Scientist: The target is the FAD-binding FR-type domain of Arabidopsis thaliana putative respiratory burst oxidase homolog protein J: EHNHRVHIIKAIVYSGNVLALYMTKPQGFKYKSGMYMFVKCPDISKFEWHPFSITSAPGDEYLSVHIRALGDWTSELRNRFAETCEPHQKSKPSPNDLIRMETRARGANPHVEESQALFPRIFIKGPYGAPAQS

The starting nanobody, numbered sequentially, is: QVQLVESGGGLVQAGGSLRLSCAASGYTSSLNWMGWYRQAPGKERELVAGIELASGSPYYADSVKGRFTISRDNAKNTVYLQMNSLKPEDTAVYYCAALDASLGNELYWGQGTQVTVSS

Here is the predicted structure of the unmutated complex.
């Protein structure tokens, strides 16, 4: 319904081309399980909104989406977050073949608080849809 | 594993109407949203309208509100875009998209159908 610029708390790239984004929850953004929202990244496209089911619980302090990066826009999104984060070492075996990239911790360096300016800008609209609970 | 087939595009005079259809086939049981995007030559692709399949709850871009109507027929795995009061600015390739929410979010795309609105 309203556009919200959100701040990225962390971004995780799993093997199998899944990007998980965790972001600040805008004030007054209330939703129920099963709802979706639109996501836009102006650094990729000024006009293209993509729908994603919200994967965080309504009571969580954050919002999250998990995105399979199989299309052009979603692959570009994953790539831009991967370029901004420190890559996880891929040669090390793991049970889940996890590649993890996180934003730097807040407060580690006050002059790097503009690290959000280094990540892709993310806007959301929503929530939309019907609650999963009937 | 989901295929989307659009139909209903064509040439129409300004003020006219077209009805687009998008039929989904393949592994469709976990689709929860379908919608329409458009891309005019030299422009970025933009979201036009969408619909949540379980509830029928629609979304419209501001540029088409009041002129376009999205609807669905879940028995046929098909969504429709009724486009009324067409303007030359609506000229674009229209793409169907479908969201599969299983195991994360995966968006599928159709091949597109051309809509041309002549003045």
């Amino acid at each position: 319904e309203h556009n919200h610029r959100v701040h990225i708390i962390k971004a995780i790239v799993y093997s199998g081309n899944v990007l998980a984004l965790y972001m600040t929850k805008p004030q007054g953004f209330k939703y129920k399980s099963g709802m979706y929202m639109f996501v836009k990244c102006p650094d990729i496209s000024k006009f293209e909104w993509h729908p994603f089911s919200i994967t965080s619980a309504p009571g969580d302090e954050y919002l999250s989406v998990h995105i399979r990066a199989l299309g052009d826009w979603t692959s570009e999104l994953r790539n831009r977050f991967a370029e901004t984060c420190e890559p996880h070492q891929k040669s090390k075996p793991s049970p889940n073949d996890l590649i993890r990239m996180e934003t730097r911790a807040r407060g580690a360096n006050p002059h790097v608080e503009e690290s959000q300016a280094l990540f892709p800008r993310i806007f959301i609209k929503g929530p939309y849809g019907a609650p999963a609970q009937s | 594993q989901v295929q989307l087939v659009e139909s209903g595009g064509g040439l129409v005079q300004a003020g006219g109407s077209l009805r687009l259809s998008c039929a989904a086939s393949g592994y469709t049981s976990s689709l929860n949203w379908m919608g329409w995007y458009r891309q005019a030559p030299g422009k970025e692709r933009e979201l036009v309208a969408g619909i949540e399949l379980a509830s029928g709850s629609p979304y419209y871009a501001d540029s088409v509100k009041g002129r376009f109507t999205i609807s669905r027929d879940n028995a046929k795995n098909t969504v429709y875009l009724q486009m009324n009061s067409l303007k030359p600015e609506d000229t674009a390739v229209y793409y169907c998209a479908a969201l599969d929410a299983s195991l994360g979010n995966e968006l599928y795309w159709g091949q597109g159908t051309q809509v041309t609105v002549s003045s």

Colleague: Every structure and binding outcome here is predicted, not measured.

Scientist: The first step is A101->S in the binder's CDR3, where alanine only grazes target S53. What happens?

Colleague: Predicted binding is stronger, and the change is kept. Serine makes no consistent target contact in this model, so the contacts leave the gain unexplained.

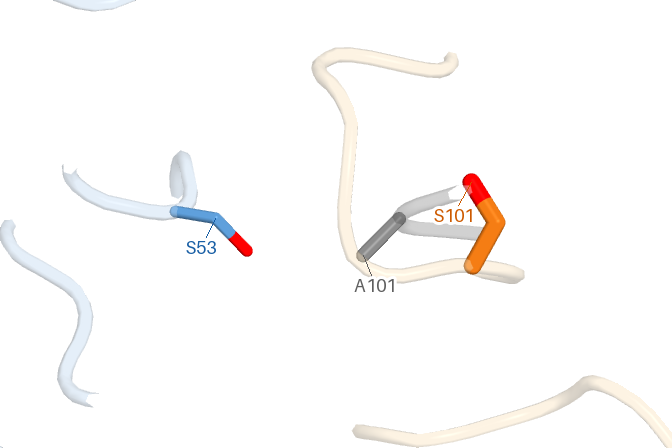
A101->S near target S53, with the old side chain gray, the new one orange and the target blue. These views use one predicted model apiece and draw its polar contacts as dashes; the text counts only contacts that most of the models share.

Scientist: In CDR2, E52 rests against target G129 and hydrogen bonds to the A130 backbone. What about E52->K?

Colleague: It ranks far below the best design so far, so glutamate stays. No reliable pose emerges. Lysine's side chain cannot accept a hydrogen bond, which may cost it that backbone anchor.

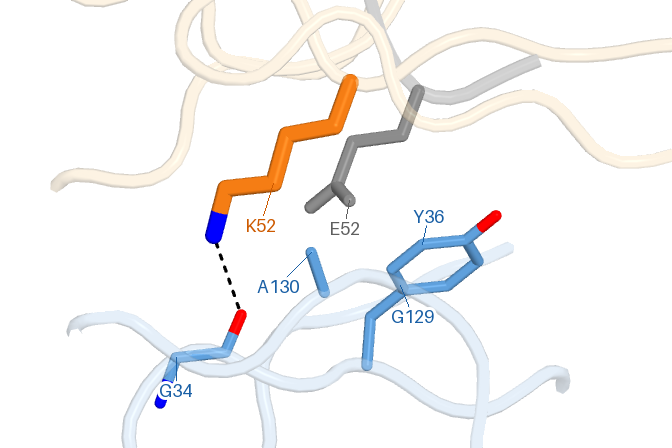
E52->K with target G34, Y36, G129 and A130.

Scientist: CDR3's S102 hydrogen bonds through its backbone to target S53. How does S102->A fare?

Colleague: Predicted binding is about the same, and serine stays. The bond survives, and binder N105 adds one to target R68. The hydroxyl seems dispensable, as suits a backbone contact.

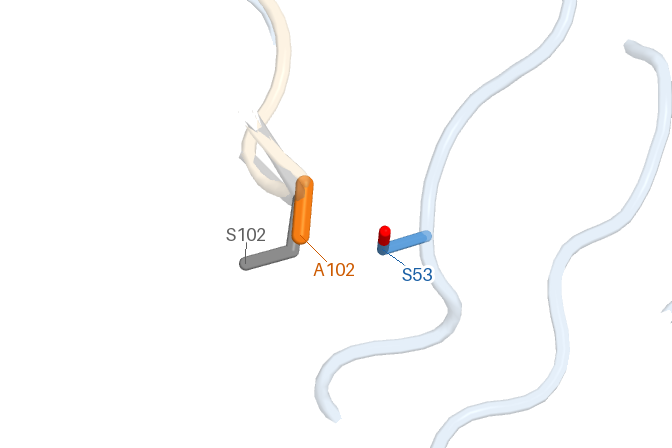
S102->A with target S53.

Scientist: And L107->F, where the CDR3 leucine lies against target H50 and P51?

Colleague: That is predicted to boost binding and is carried forward. Phenylalanine touches the same pair, and its flat ring may fit their rings better. Elsewhere, binder R45 gains a salt bridge to target D72 and binder L99 meets target F52, though binder L47 and G104 lose contacts.

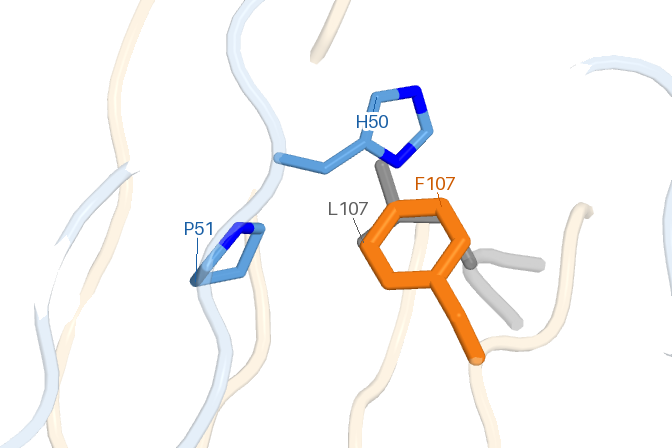
L107->F with target H50 and P51.

Scientist: G104 in CDR3 just brushes target H66. What does G104->D do?

Colleague: The design is predicted to bind better, so D104 joins S101 and F107. Aspartate sits against target V18 and forms a salt bridge with R68. The gain probably comes from offering that arginine a negative charge where glycine has no side chain.

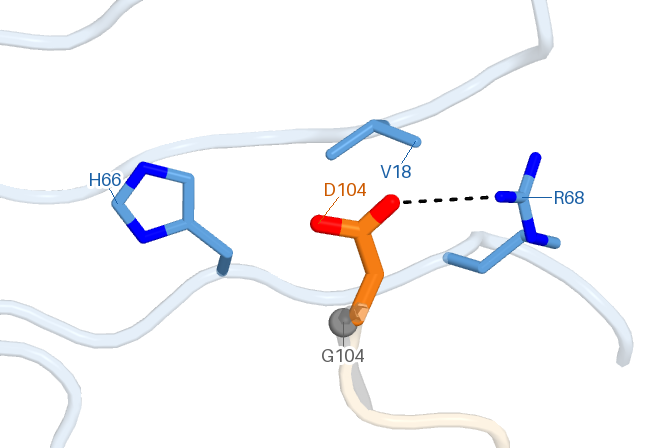
G104->D with target V18, H66 and R68.

Scientist: Binder F107 sits on target H50 and P51. What if F107->L restores the leucine?

Colleague: The predicted loss is large, so phenylalanine remains. Leucine still touches both, but the binder loses the R45 salt bridge to target D72, the L99 contact with target F52 and the N32 hydrogen bond to target S53. Although other contacts appear, this suggests the ring helps seat the wider interface.

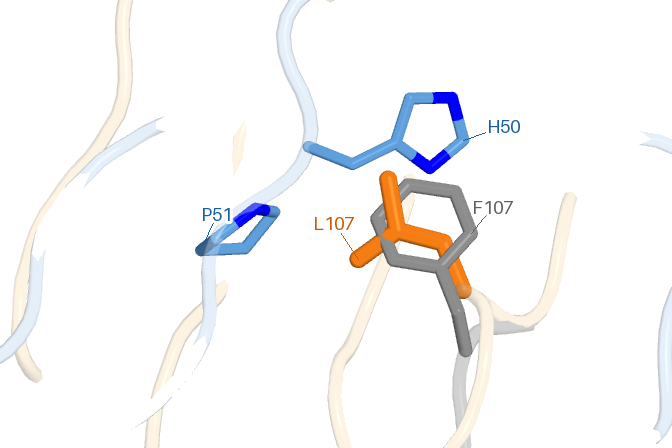
F107->L with target H50 and P51, the old binder laid onto the new pose.

Scientist: S57 in CDR2 has no lasting contact with the target. How does S57->T compare?

Colleague: It ranks about level with the best design so far and is not kept. Binder E52 picks up contact with target A130, but threonine itself stays unengaged, which probably explains why its extra methyl matters little.

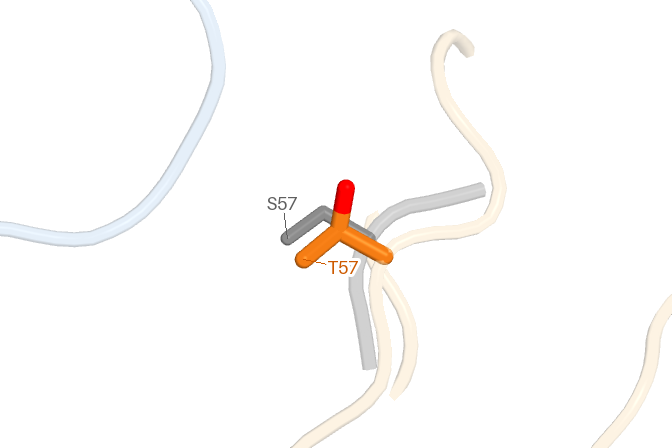
S57->T, with no target residue close enough to draw.

Scientist: CDR3's N105 touches target F52, hydrogen bonds to the backbone of S53 and H66, and pairs its own backbone with H66 and R68. What comes of N105->V?

Colleague: Predicted binding is far weaker, and asparagine stays. There is no trustworthy pose to inspect, but valine lacks the amide that bonds to the target's backbone, a likely cause.

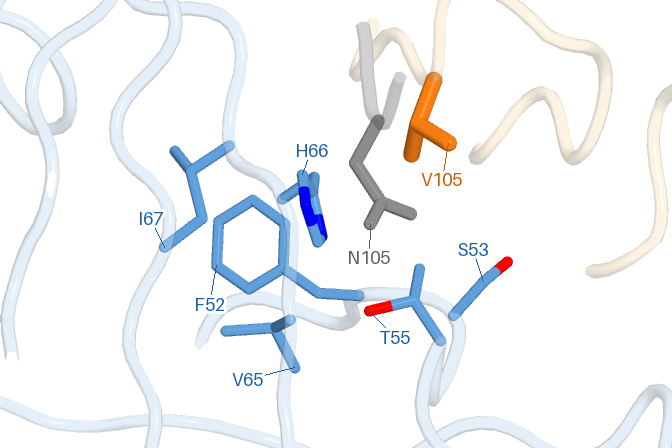
N105->V with target F52, S53, H66 and their neighbours.

Scientist: Y59 in CDR2 lies against target F38, K125 and Y128, and hydrogen bonds to K125. What about Y59->F?

Colleague: Predicted binding is essentially unchanged, and tyrosine is retained. Phenylalanine keeps the same neighbours without the hydrogen bond, so the ring appears to matter more than the hydroxyl.

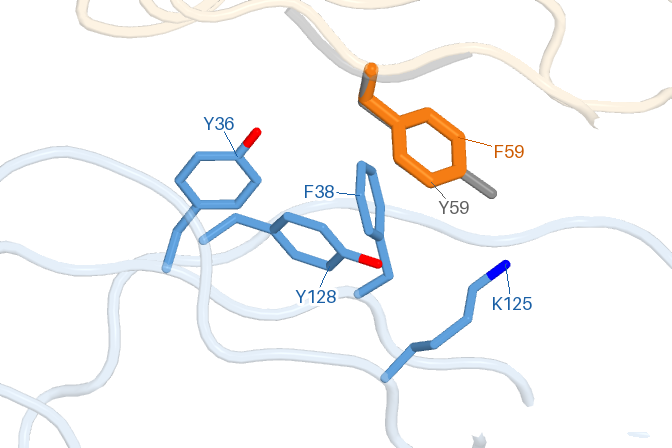
Y59->F with target Y36, F38, K125 and Y128.

Scientist: In the best design so far, binder S101 now hydrogen bonds to target S53. What follows from S101->D?

Colleague: A large predicted loss, so serine stays. The complex has no dependable pose. Perhaps a larger, charged side chain is hard to accommodate where alanine and serine both fit.

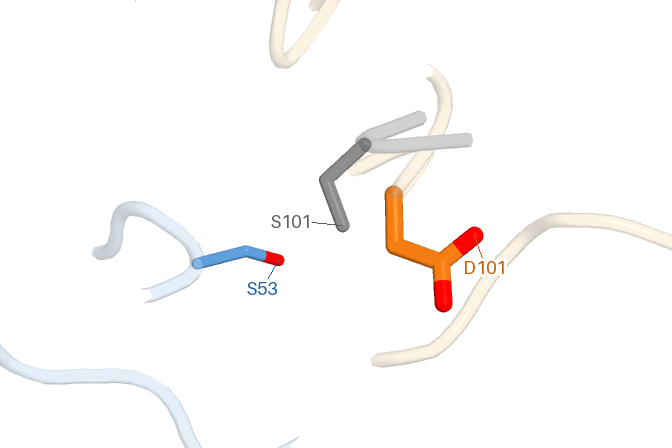
S101->D with target S53.

Scientist: L99 in CDR3 nestles against target P51 and F52. How does the step L99->I turn out?

Colleague: It ranks much lower and is dropped. Isoleucine keeps P51 but loses F52, and the pose shifts. The binder's framework gains contacts with target F47 and W49, while its N32 and W33 let go of target S53 and Y36, respectively. Branching nearer the backbone may spoil the fit despite the identical size.

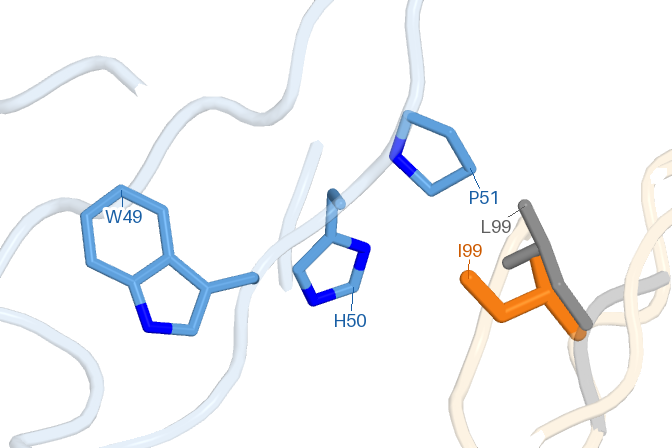
L99->I with target W49, H50 and P51, the old binder laid onto the new pose.

Scientist: CDR1's W33 covers target Y36, F38 and P51, and hydrogen bonds to Y36. What does W33->V give?

Colleague: It is predicted to bind far worse, so tryptophan remains. No convincing pose is found. Valine is presumably too small to span that patch of rings, and its side chain cannot donate the hydrogen bond.

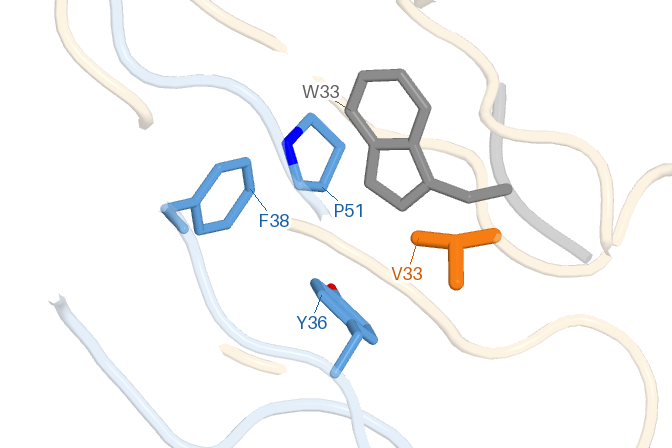
W33->V with target Y36, F38 and P51.

Scientist: And Y108->G, where the CDR3 tyrosine leans on target L70?

Colleague: That is predicted to diminish binding, and tyrosine stays. Glycine has no stable target contact. Binder S101 also loses its bond to target S53, and binder N105 its backbone pairing, while binder L103 and D104 form backbone bonds to target R68. Lost packing and added flexibility may let the loop rearrange.

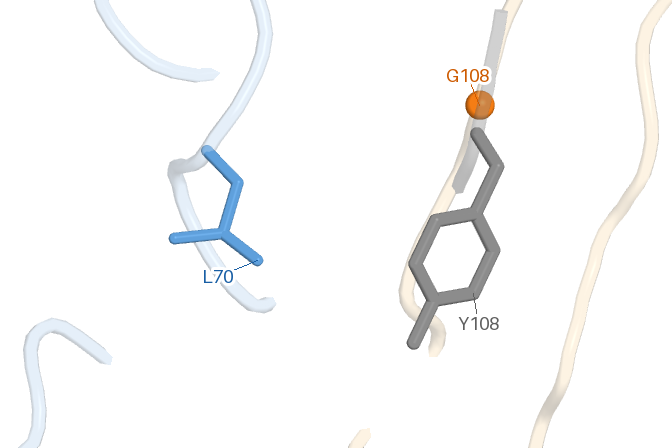
Y108->G with target L70.

Scientist: Back at binder N105, which touches target F52 and bonds to the backbone of S53, H66 and R68, what about N105->S?

Colleague: It ranks far lower and is discarded. Serine retains only the backbone pairing with target H66, and binder S101 and Y108 lose their contacts too. Taken with valine, this suggests the site needs the amide's reach and bonding pattern, beyond polarity alone.

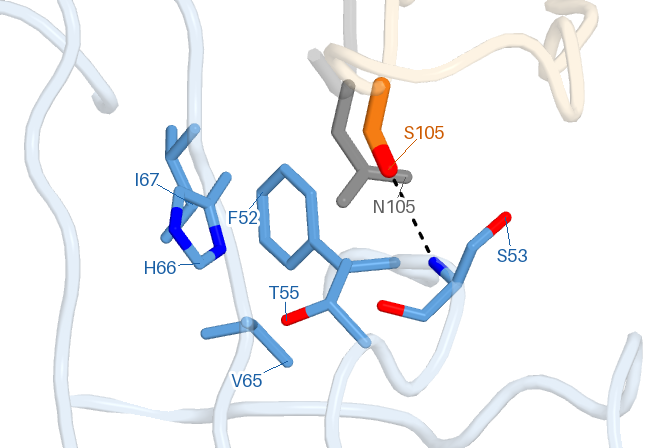
N105->S with target F52, S53, H66 and their neighbours.

Scientist: Binder E52 touches target G129 and bonds to the A130 backbone. How does E52->L do?

Colleague: Predicted binding is much weaker, so glutamate stays. Leucine settles against target Y36 instead, the pose shifts, and binder N32 and W33 lose their holds on target S53 and Y36. Neither leucine nor lysine can accept the backbone's hydrogen bond, which may explain both losses.

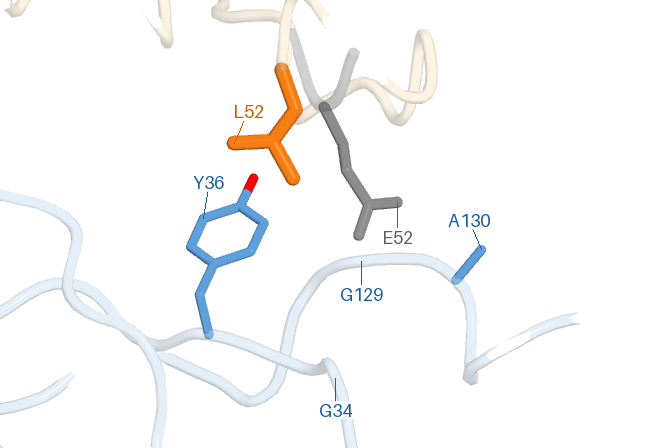
E52->L with target G34, Y36, G129 and A130.

Scientist: Which design is best overall?

Colleague: The one carrying A101->S, G104->D and L107->F. It ranks far higher than the start and has a confidently predicted interface: QVQLVESGGGLVQAGGSLRLSCAASGYTSSLNWMGWYRQAPGKERELVAGIELASGSPYYADSVKGRFTISRDNAKNTVYLQMNSLKPEDTAVYYCAALDSSLDNEFYWGQGTQVTVSS

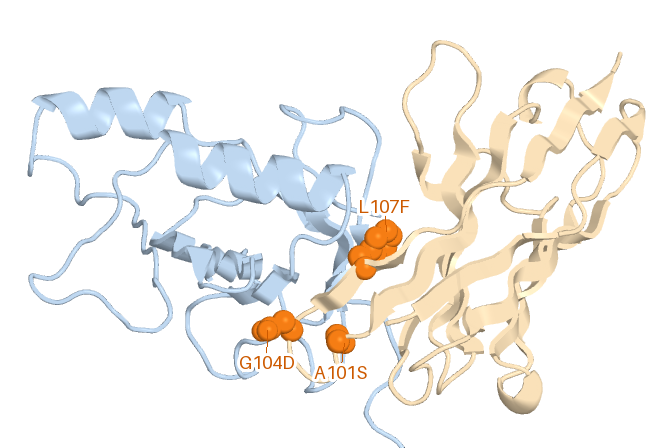
The whole final complex, target pale blue and binder pale orange, with side chains that differ from the start as orange spheres.

Scientist: What does this target want from a binder?

Colleague: The predictions favor a CDR3 that combines precise polar contacts with well-shaped packing. On the polar side, that means a small serine at 101 beside target S53, aspartate at 104 facing target R68, and asparagine at 105 bonding to the target's backbone. For packing, they favor leucine at 99 and phenylalanine at 107 along target H50, P51 and F52, and tyrosine at 108 on target L70.

Outside that loop, they favor binder W33 across the target's Y36 patch, binder E52 as an acceptor for the target's A130 backbone, and an aromatic ring at 59. Framework Y37, E44, R45, L47 and W109 also make contacts, but no step tests them. Binder positions 57 and 102 tolerate the conservative changes tried. The predictions argue against aspartate at 101, isoleucine at 99, replacing E52 or N105, and removing the rings at 33, 107 or 108.